Engineer: A lysine on one of the target's strands stands out at this site, a positive charge with a glutamate and tryptophans nearby. The target is a DUF5348 domain-containing protein from Ktedonobacterales, possibly just one domain of it, and the binder is a helical minibinder of 94 residues.

Target sequence: MRKRVREGILIRDENKRYCLHELGVPLERALTFTSGYSAEIWLNREWIAGCIEGDGQDYWFFVEGGRRFLLPEHMKARYTELH

Starting design: NALREKNAERFTSPEDRIAWFYLVSEIEEDAPYLIERFGATEEEMDEFIEFVILNVKPETLKRFKAAIVNEDYDTIDEIYDELFAQFKKSRAAQ

A model of the two together, with the target as the first chain:
Amino acid sequence: MRKRVREGILIRDENKRYCLHELGVPLERALTFTSGYSAEIWLNREWIAGCIEGDGQDYWFFVEGGRRFLLPEHMKARYTELH
Amino acid sequence: NALREKNAERFTSPEDRIAWFYLVSEIEEDAPYLIERFGATEEEMDEFIEFVILNVKPETLKRFKAAIVNEDYDTIDEIYDELFAQFKKSRAAQ
């Protein structure tokens, strides 16, 4: 299995879901994150790994070590997928 | 950060806005490299990032986007050099 890293900018859509917008990819083809996705977000000068979970109102990012925060918009993020 | 959010309206094109957020994030990620390359301080680097947020032009964003897509890291460094030179000129004129 080869891993592929997709890197882009998190943008919230009209349904309050977060989409990963990669440079050079049409806007309509952005990856939409839903509950259960693992990702990394560039925050405070480091890549922070976590899991995305929705609670019915907002999407949260759960980091290792038990912390969580609301998923930020307009931050660089990356997602590793198998293909 | 608040400065980025306040200035997102500079760009009406969603593609330019995405490239803009990406560029700012890339400079922040590359800050240790750029500090060394430019002989800058961390404070000067923060000021440079603010300069880019406020001043980068759509033409530069399009060139940056193409460079990222093509993995053309020499062009990315040229863009960084050009932006830093513009920043230094703006400081000298004050």

Analyst: That lysine is the target's K76. The binder's second helix lies across the site, from the loop residue L27, over the strand residues I9, I11 and H21, to K76, W42 and W47. All structures here are models, and every shift in binding comes from computation, not experiment. Each step is compared with the working design, the best one so far.

Engineer: What does I18→M do in the binder's second helix?

Analyst: Computed binding goes down sharply. I18 nestles against the target's I9, I11 and H21. Methionine reaches L23 but lets go of I11, and the binder's P14 and Y22 lose touch with target L27 and G8. This patch probably suits a compact, branched side chain better than a long, flexible one. I18 stays.

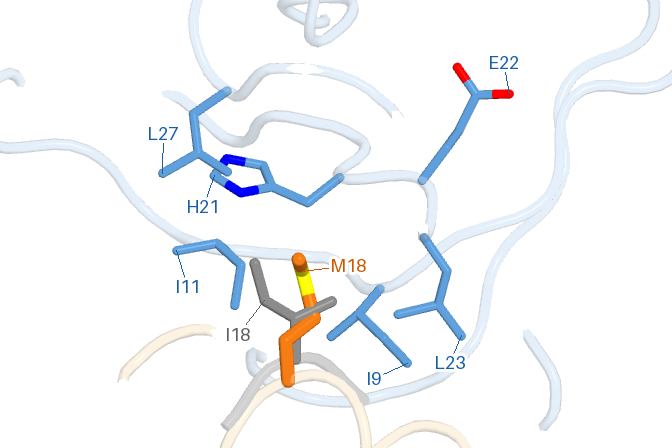
I18→M near the target's I9, I11, H21 and L23, with the old side chain gray, the new one orange and target residues blue. The close-ups each come from a single predicted structure, whose polar contacts are dashed; the text counts only contacts that most of the models share.

Engineer: And P14→I, earlier in that helix?

Analyst: Predicted affinity is higher. Proline and isoleucine both rest against the target's L27, so the partner is unchanged. Isoleucine may simply offer that leucine a better hydrophobic surface. I14 joins the working design.

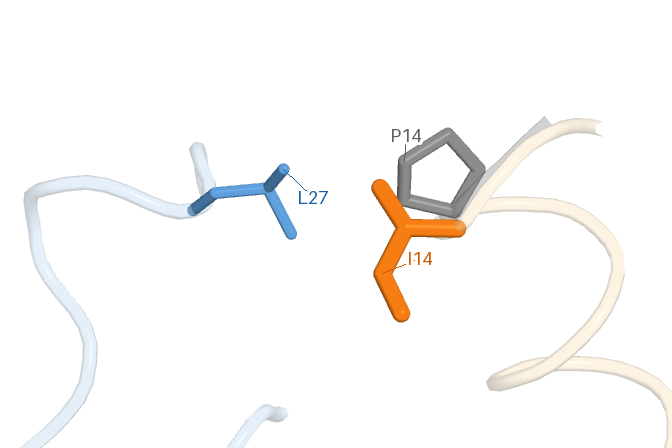
P14→I beside the target's L27.

Engineer: Further along the helix, how does E29→Y fare?

Analyst: It is expected to hurt. E29 lies against the target's W42 and W47, hydrogen-bonds to W47 and forms a salt bridge with K76. Tyrosine retains only the W42 contact. Those polar partners seem to outweigh the cost of placing glutamate near the target's negative E7, so E29 remains.

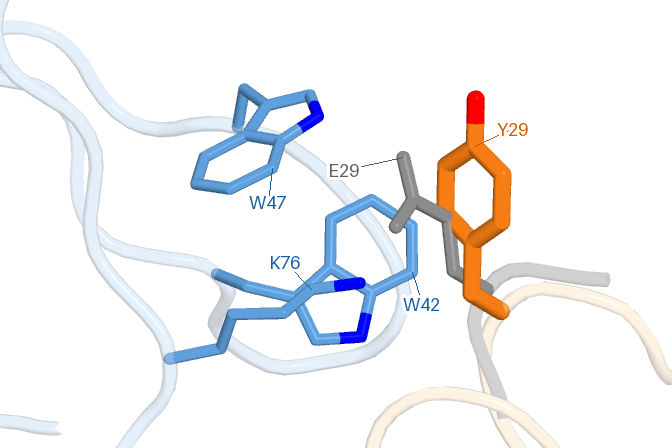
E29→Y with the target's W42, W47 and K76.

Engineer: What about E28→R together with D46→N, in the third helix?

Analyst: The pair is predicted to diminish binding greatly. E28 only grazes the target's W42, while D46 forms a salt bridge with its R45, and neither replacement holds a lasting contact. The binder's E29 also loses its hydrogen bond to W47, and I18 slips off I11. Removing negative charge near R45 is a plausible cause, but the mutations can't be judged separately. Both are dropped.

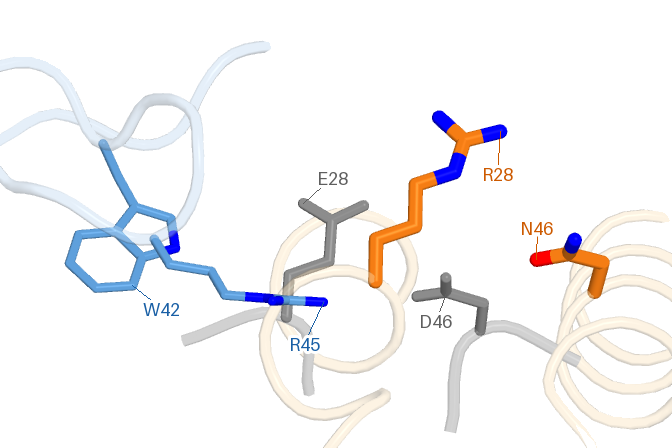
E28→R and D46→N with the target's W42 and R45.

Engineer: Suppose the charge at binder position 29 is reversed, with E29→R?

Analyst: Predicted affinity is much lower. Arginine forms a salt bridge with the target's E7 and still touches W42, but it loses W47 and puts positive charge beside K76. Pairing with E7 apparently can't make up for that, and the working design keeps its glutamate.

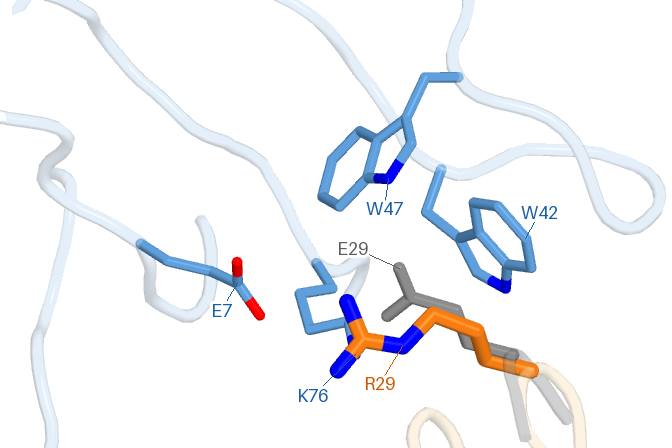
E29→R among the target's E7, W42, W47 and K76.

Engineer: E29→D keeps the charge on a shorter side chain. What happens?

Analyst: Computed binding goes down steeply. Aspartate preserves the K76 salt bridge and the W42 contact, yet no longer touches or hydrogen-bonds to W47. The binder's E15 also comes away from target L27. Charge alone looks insufficient, and glutamate's extra carbon may be what lets it reach both K76 and W47. Aspartate is set aside.

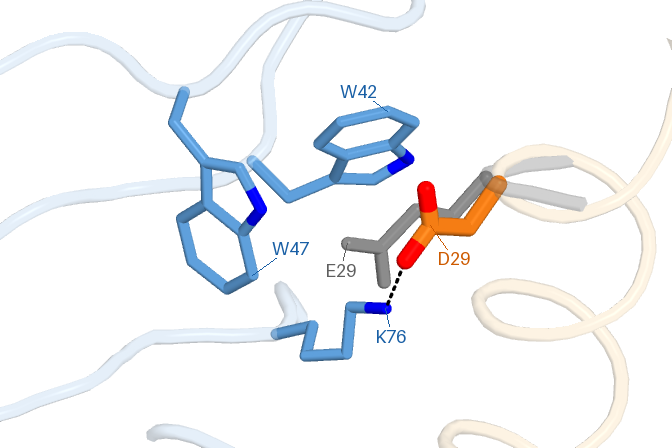
E29→D facing the target's W42, W47 and K76.

Engineer: And E29→Q, which keeps the length without the charge?

Analyst: That is expected to hurt, though less than aspartate. Glutamine lies against both target tryptophans, but the K76 salt bridge becomes a hydrogen bond, the hydrogen bond to W47 disappears, and binder E15 again leaves L27. I infer that this position needs length and charge together, so E29 is retained.

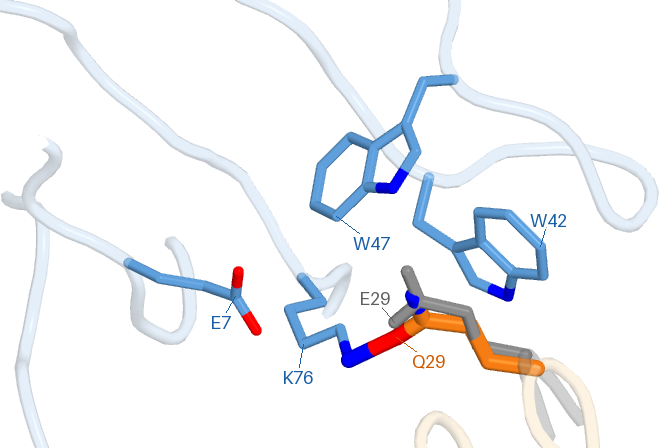
E29→Q with the target's E7, W42, W47 and K76.

Engineer: In the binder's first helix, what comes of R4→W?

Analyst: Predicted affinity is lower. R4 hydrogen-bonds to the backbone of the target's H74. Tryptophan leans against that histidine instead, and the neighboring binder residue E5 loses its own hydrogen bond and packing with H74. The bulky ring seems a poor trade for that polar arrangement. R4 stays.

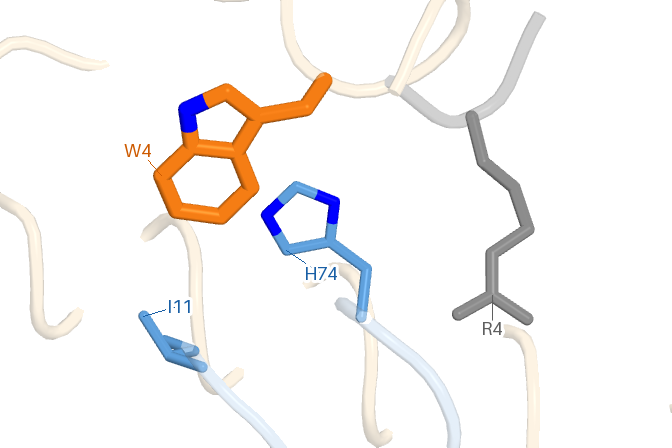
R4→W near the target's I11 and H74, with the old binder laid onto the new pose.

Engineer: What if R4→F comes with Y22→Q in the second helix?

Analyst: Computed binding goes down by a wide margin. F4 finds no stable partner, and E5 again loses the target's H74. Y22 spans the target's E7, G8, I9, L23 and K76 and hydrogen-bonds to E7, whereas Q22 touches only I9 and L23. Binder I18 gains a contact with L23, but both mutated positions lose their hold, and this step can't apportion the blame. Neither mutation is kept.

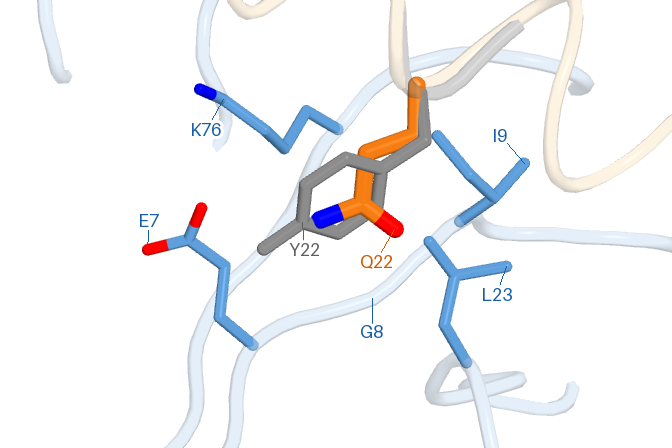
Y22→Q with the target's E7, G8, I9, L23 and K76.

Engineer: How about F21→Y combined with E29→Y?

Analyst: Together they are predicted to diminish binding severely. Y21 keeps phenylalanine's contacts with the target's I9 and H74 and adds a hydrogen bond to H74. Y29 again holds only W42, and binder Y22 loses G8. The drop exceeds that for E29→Y alone, so the added hydrogen bond offers no rescue in this setting. The working design is unchanged.

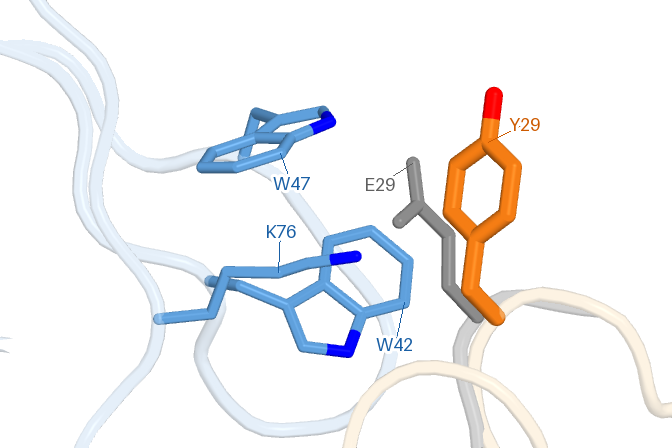
E29→Y beside the target's W42, W47 and K76.

Engineer: What does F21→Q do by itself?

Analyst: It is expected to hurt. Glutamine still touches the target's I9 and H74, but probably covers them less well than an aromatic ring. Elsewhere on the binder, E5 loses H74 and E15 loses L27, although E28 gains packing and a hydrogen bond with W42. F21 remains.

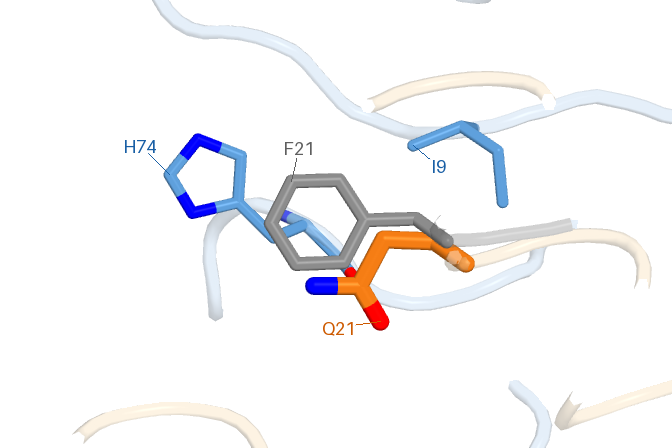
F21→Q next to the target's I9 and H74.

Engineer: And Y22→Q on its own?

Analyst: Predicted affinity is lower, though not as low as when R4→F accompanies it. This time glutamine keeps the hydrogen bond to the target's E7, along with the I9 and L23 contacts, but gives up the ring's packing against E7, G8 and K76. That suggests the broad ring matters more than the hydrogen bond. Glutamine isn't adopted.

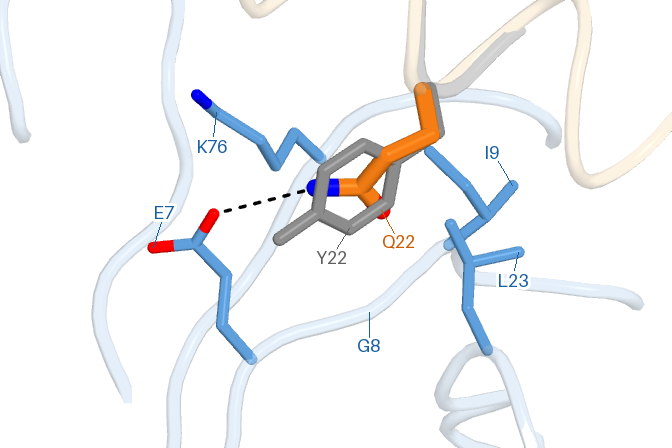
Y22→Q amid the target's E7, G8, I9, L23 and K76.

Engineer: What about F21→Y with F64→T in the fourth helix?

Analyst: Computed binding is essentially unchanged. Y21 again adds a hydrogen bond to the target's H74 while keeping its packing, T64 gives up phenylalanine's faint touch on L23, and binder E28 settles against W42. The mutations might each be neutral, or they might cancel out. Neither is carried forward.

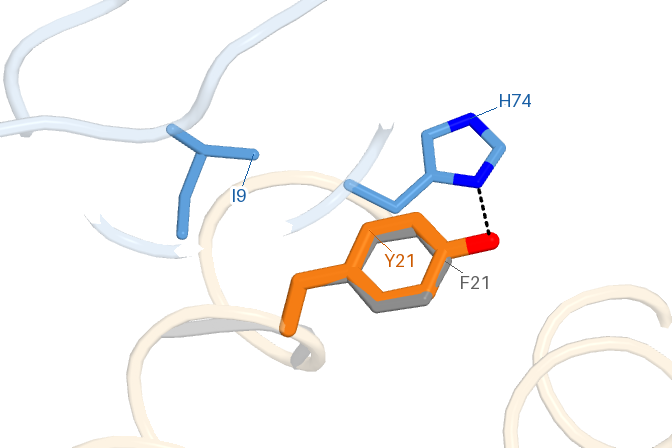
F21→Y with the target's I9 and H74.

Engineer: Back in the second helix, how does A19→Q fare?

Analyst: It is predicted to diminish binding. Alanine and glutamine both just brush the target's L23, so the contacts don't explain the loss. A19 stays.

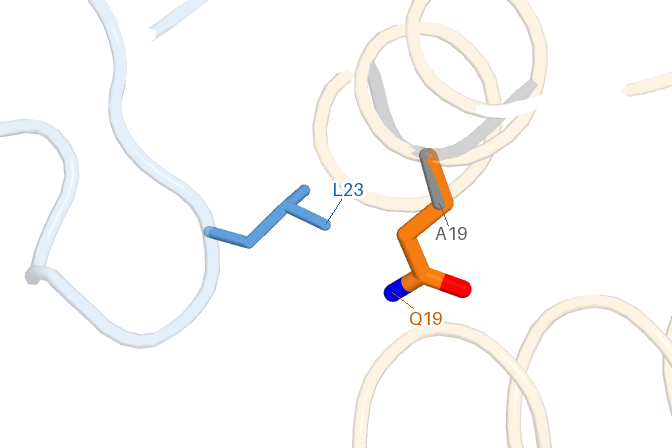
A19→Q near the target's L23.

Engineer: What follows from Y22→F?

Analyst: Computed binding goes up. Phenylalanine gives up the hydrogen bond to the target's E7 but keeps the ring's packing across E7, G8, I9, L23 and K76. Binder E28 also gains packing and a hydrogen bond with W42. Taken with the glutamine result, this points to the ring as the useful part, and the hydroxyl may cost more to pull from water than its bond repays. F22 enters the working design.

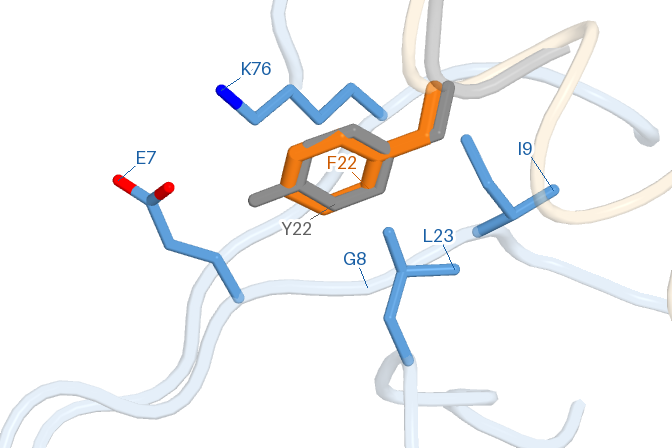
Y22→F against the target's E7, G8, I9, L23 and K76.

Engineer: And W20→F with E36→K, both in the second helix?

Analyst: The combination is predicted to boost binding. Neither position has a persistent contact with the target before or after, and the binder's E15 and K65 actually lose contact with L27 and L23, respectively. The contacts leave the gain unexplained, and neither mutation can take the credit alone. Both are carried forward.

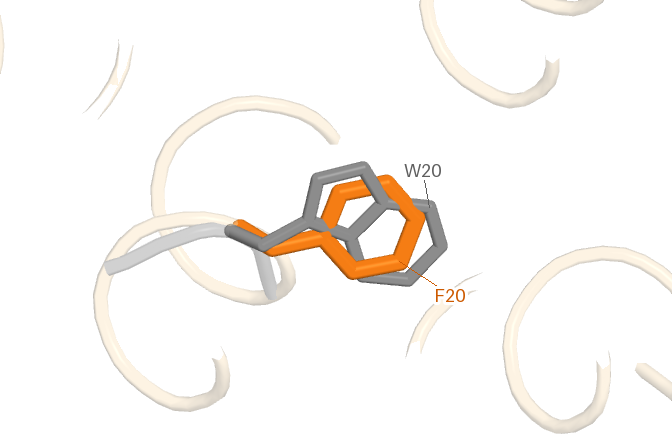
W20→F, with no target residue close enough to be drawn.

Engineer: What does A19→V do?

Analyst: Predicted affinity holds about level. Valine skims the target's L23 much as alanine does, while binder I14 loses its contact with L27. The extra bulk brings no evident benefit, so alanine is kept.

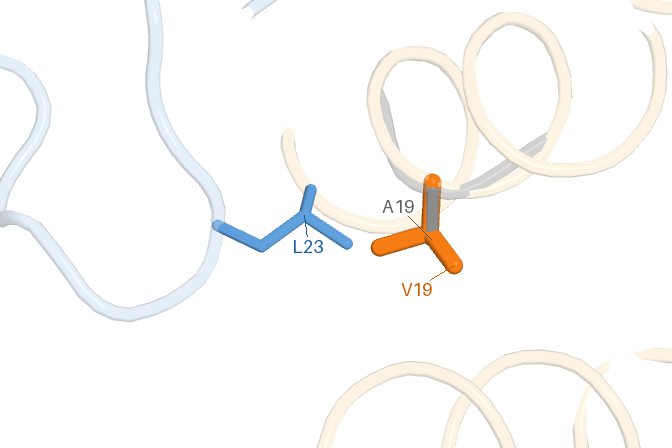
A19→V beside the target's L23.

Engineer: Which design comes out best overall?

Analyst: The one carrying P14→I, W20→F, Y22→F and E36→K. Its predicted affinity is far higher than the starting design's, and its interface is modelled with confidence.

Final design: NALREKNAERFTSIEDRIAFFFLVSEIEEDAPYLIKRFGATEEEMDEFIEFVILNVKPETLKRFKAAIVNEDYDTIDEIYDELFAQFKKSRAAQ

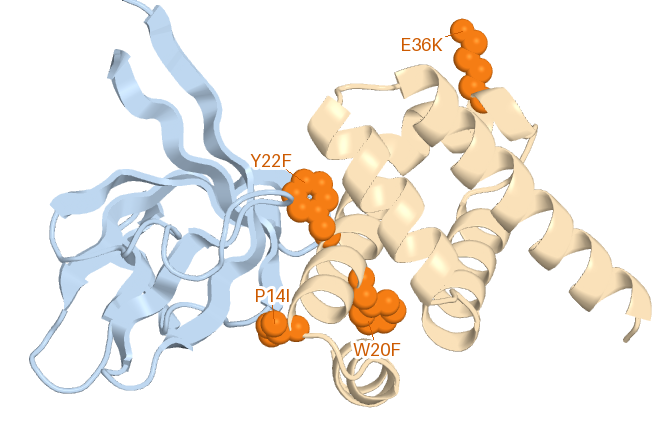
The whole final complex, with the target pale blue, the binder pale orange and the side chains that differ from the start shown as orange spheres.

Engineer: So what does this target want from a binder?

Analyst: The predictions favor a helix with a well-fitted hydrophobic face. That means isoleucine at binder position 14 against the target's L27, and another at 18 against I9, I11 and H21. An aromatic ring at 21 covers I9 and H74, and phenylalanine at 22 spreads across E7, G8, I9, L23 and K76. The binder's I68 and V69 also meet L23, though they go untested.

Beside that face, the predictions favor acidic residues. The clearest case is binder E29, with the length and charge to engage both W47 and K76. E26 also pairs with K76, D46 pairs with R45, E28 meets W42, and E5 holds H74.

They argue against methionine at binder position 18, tryptophan at 4, glutamine at 19, 21 or 22, and replacing E28 and D46 together with arginine and asparagine. At 29, they disfavor shortening the glutamate, neutralizing it, reversing its charge or swapping in tyrosine.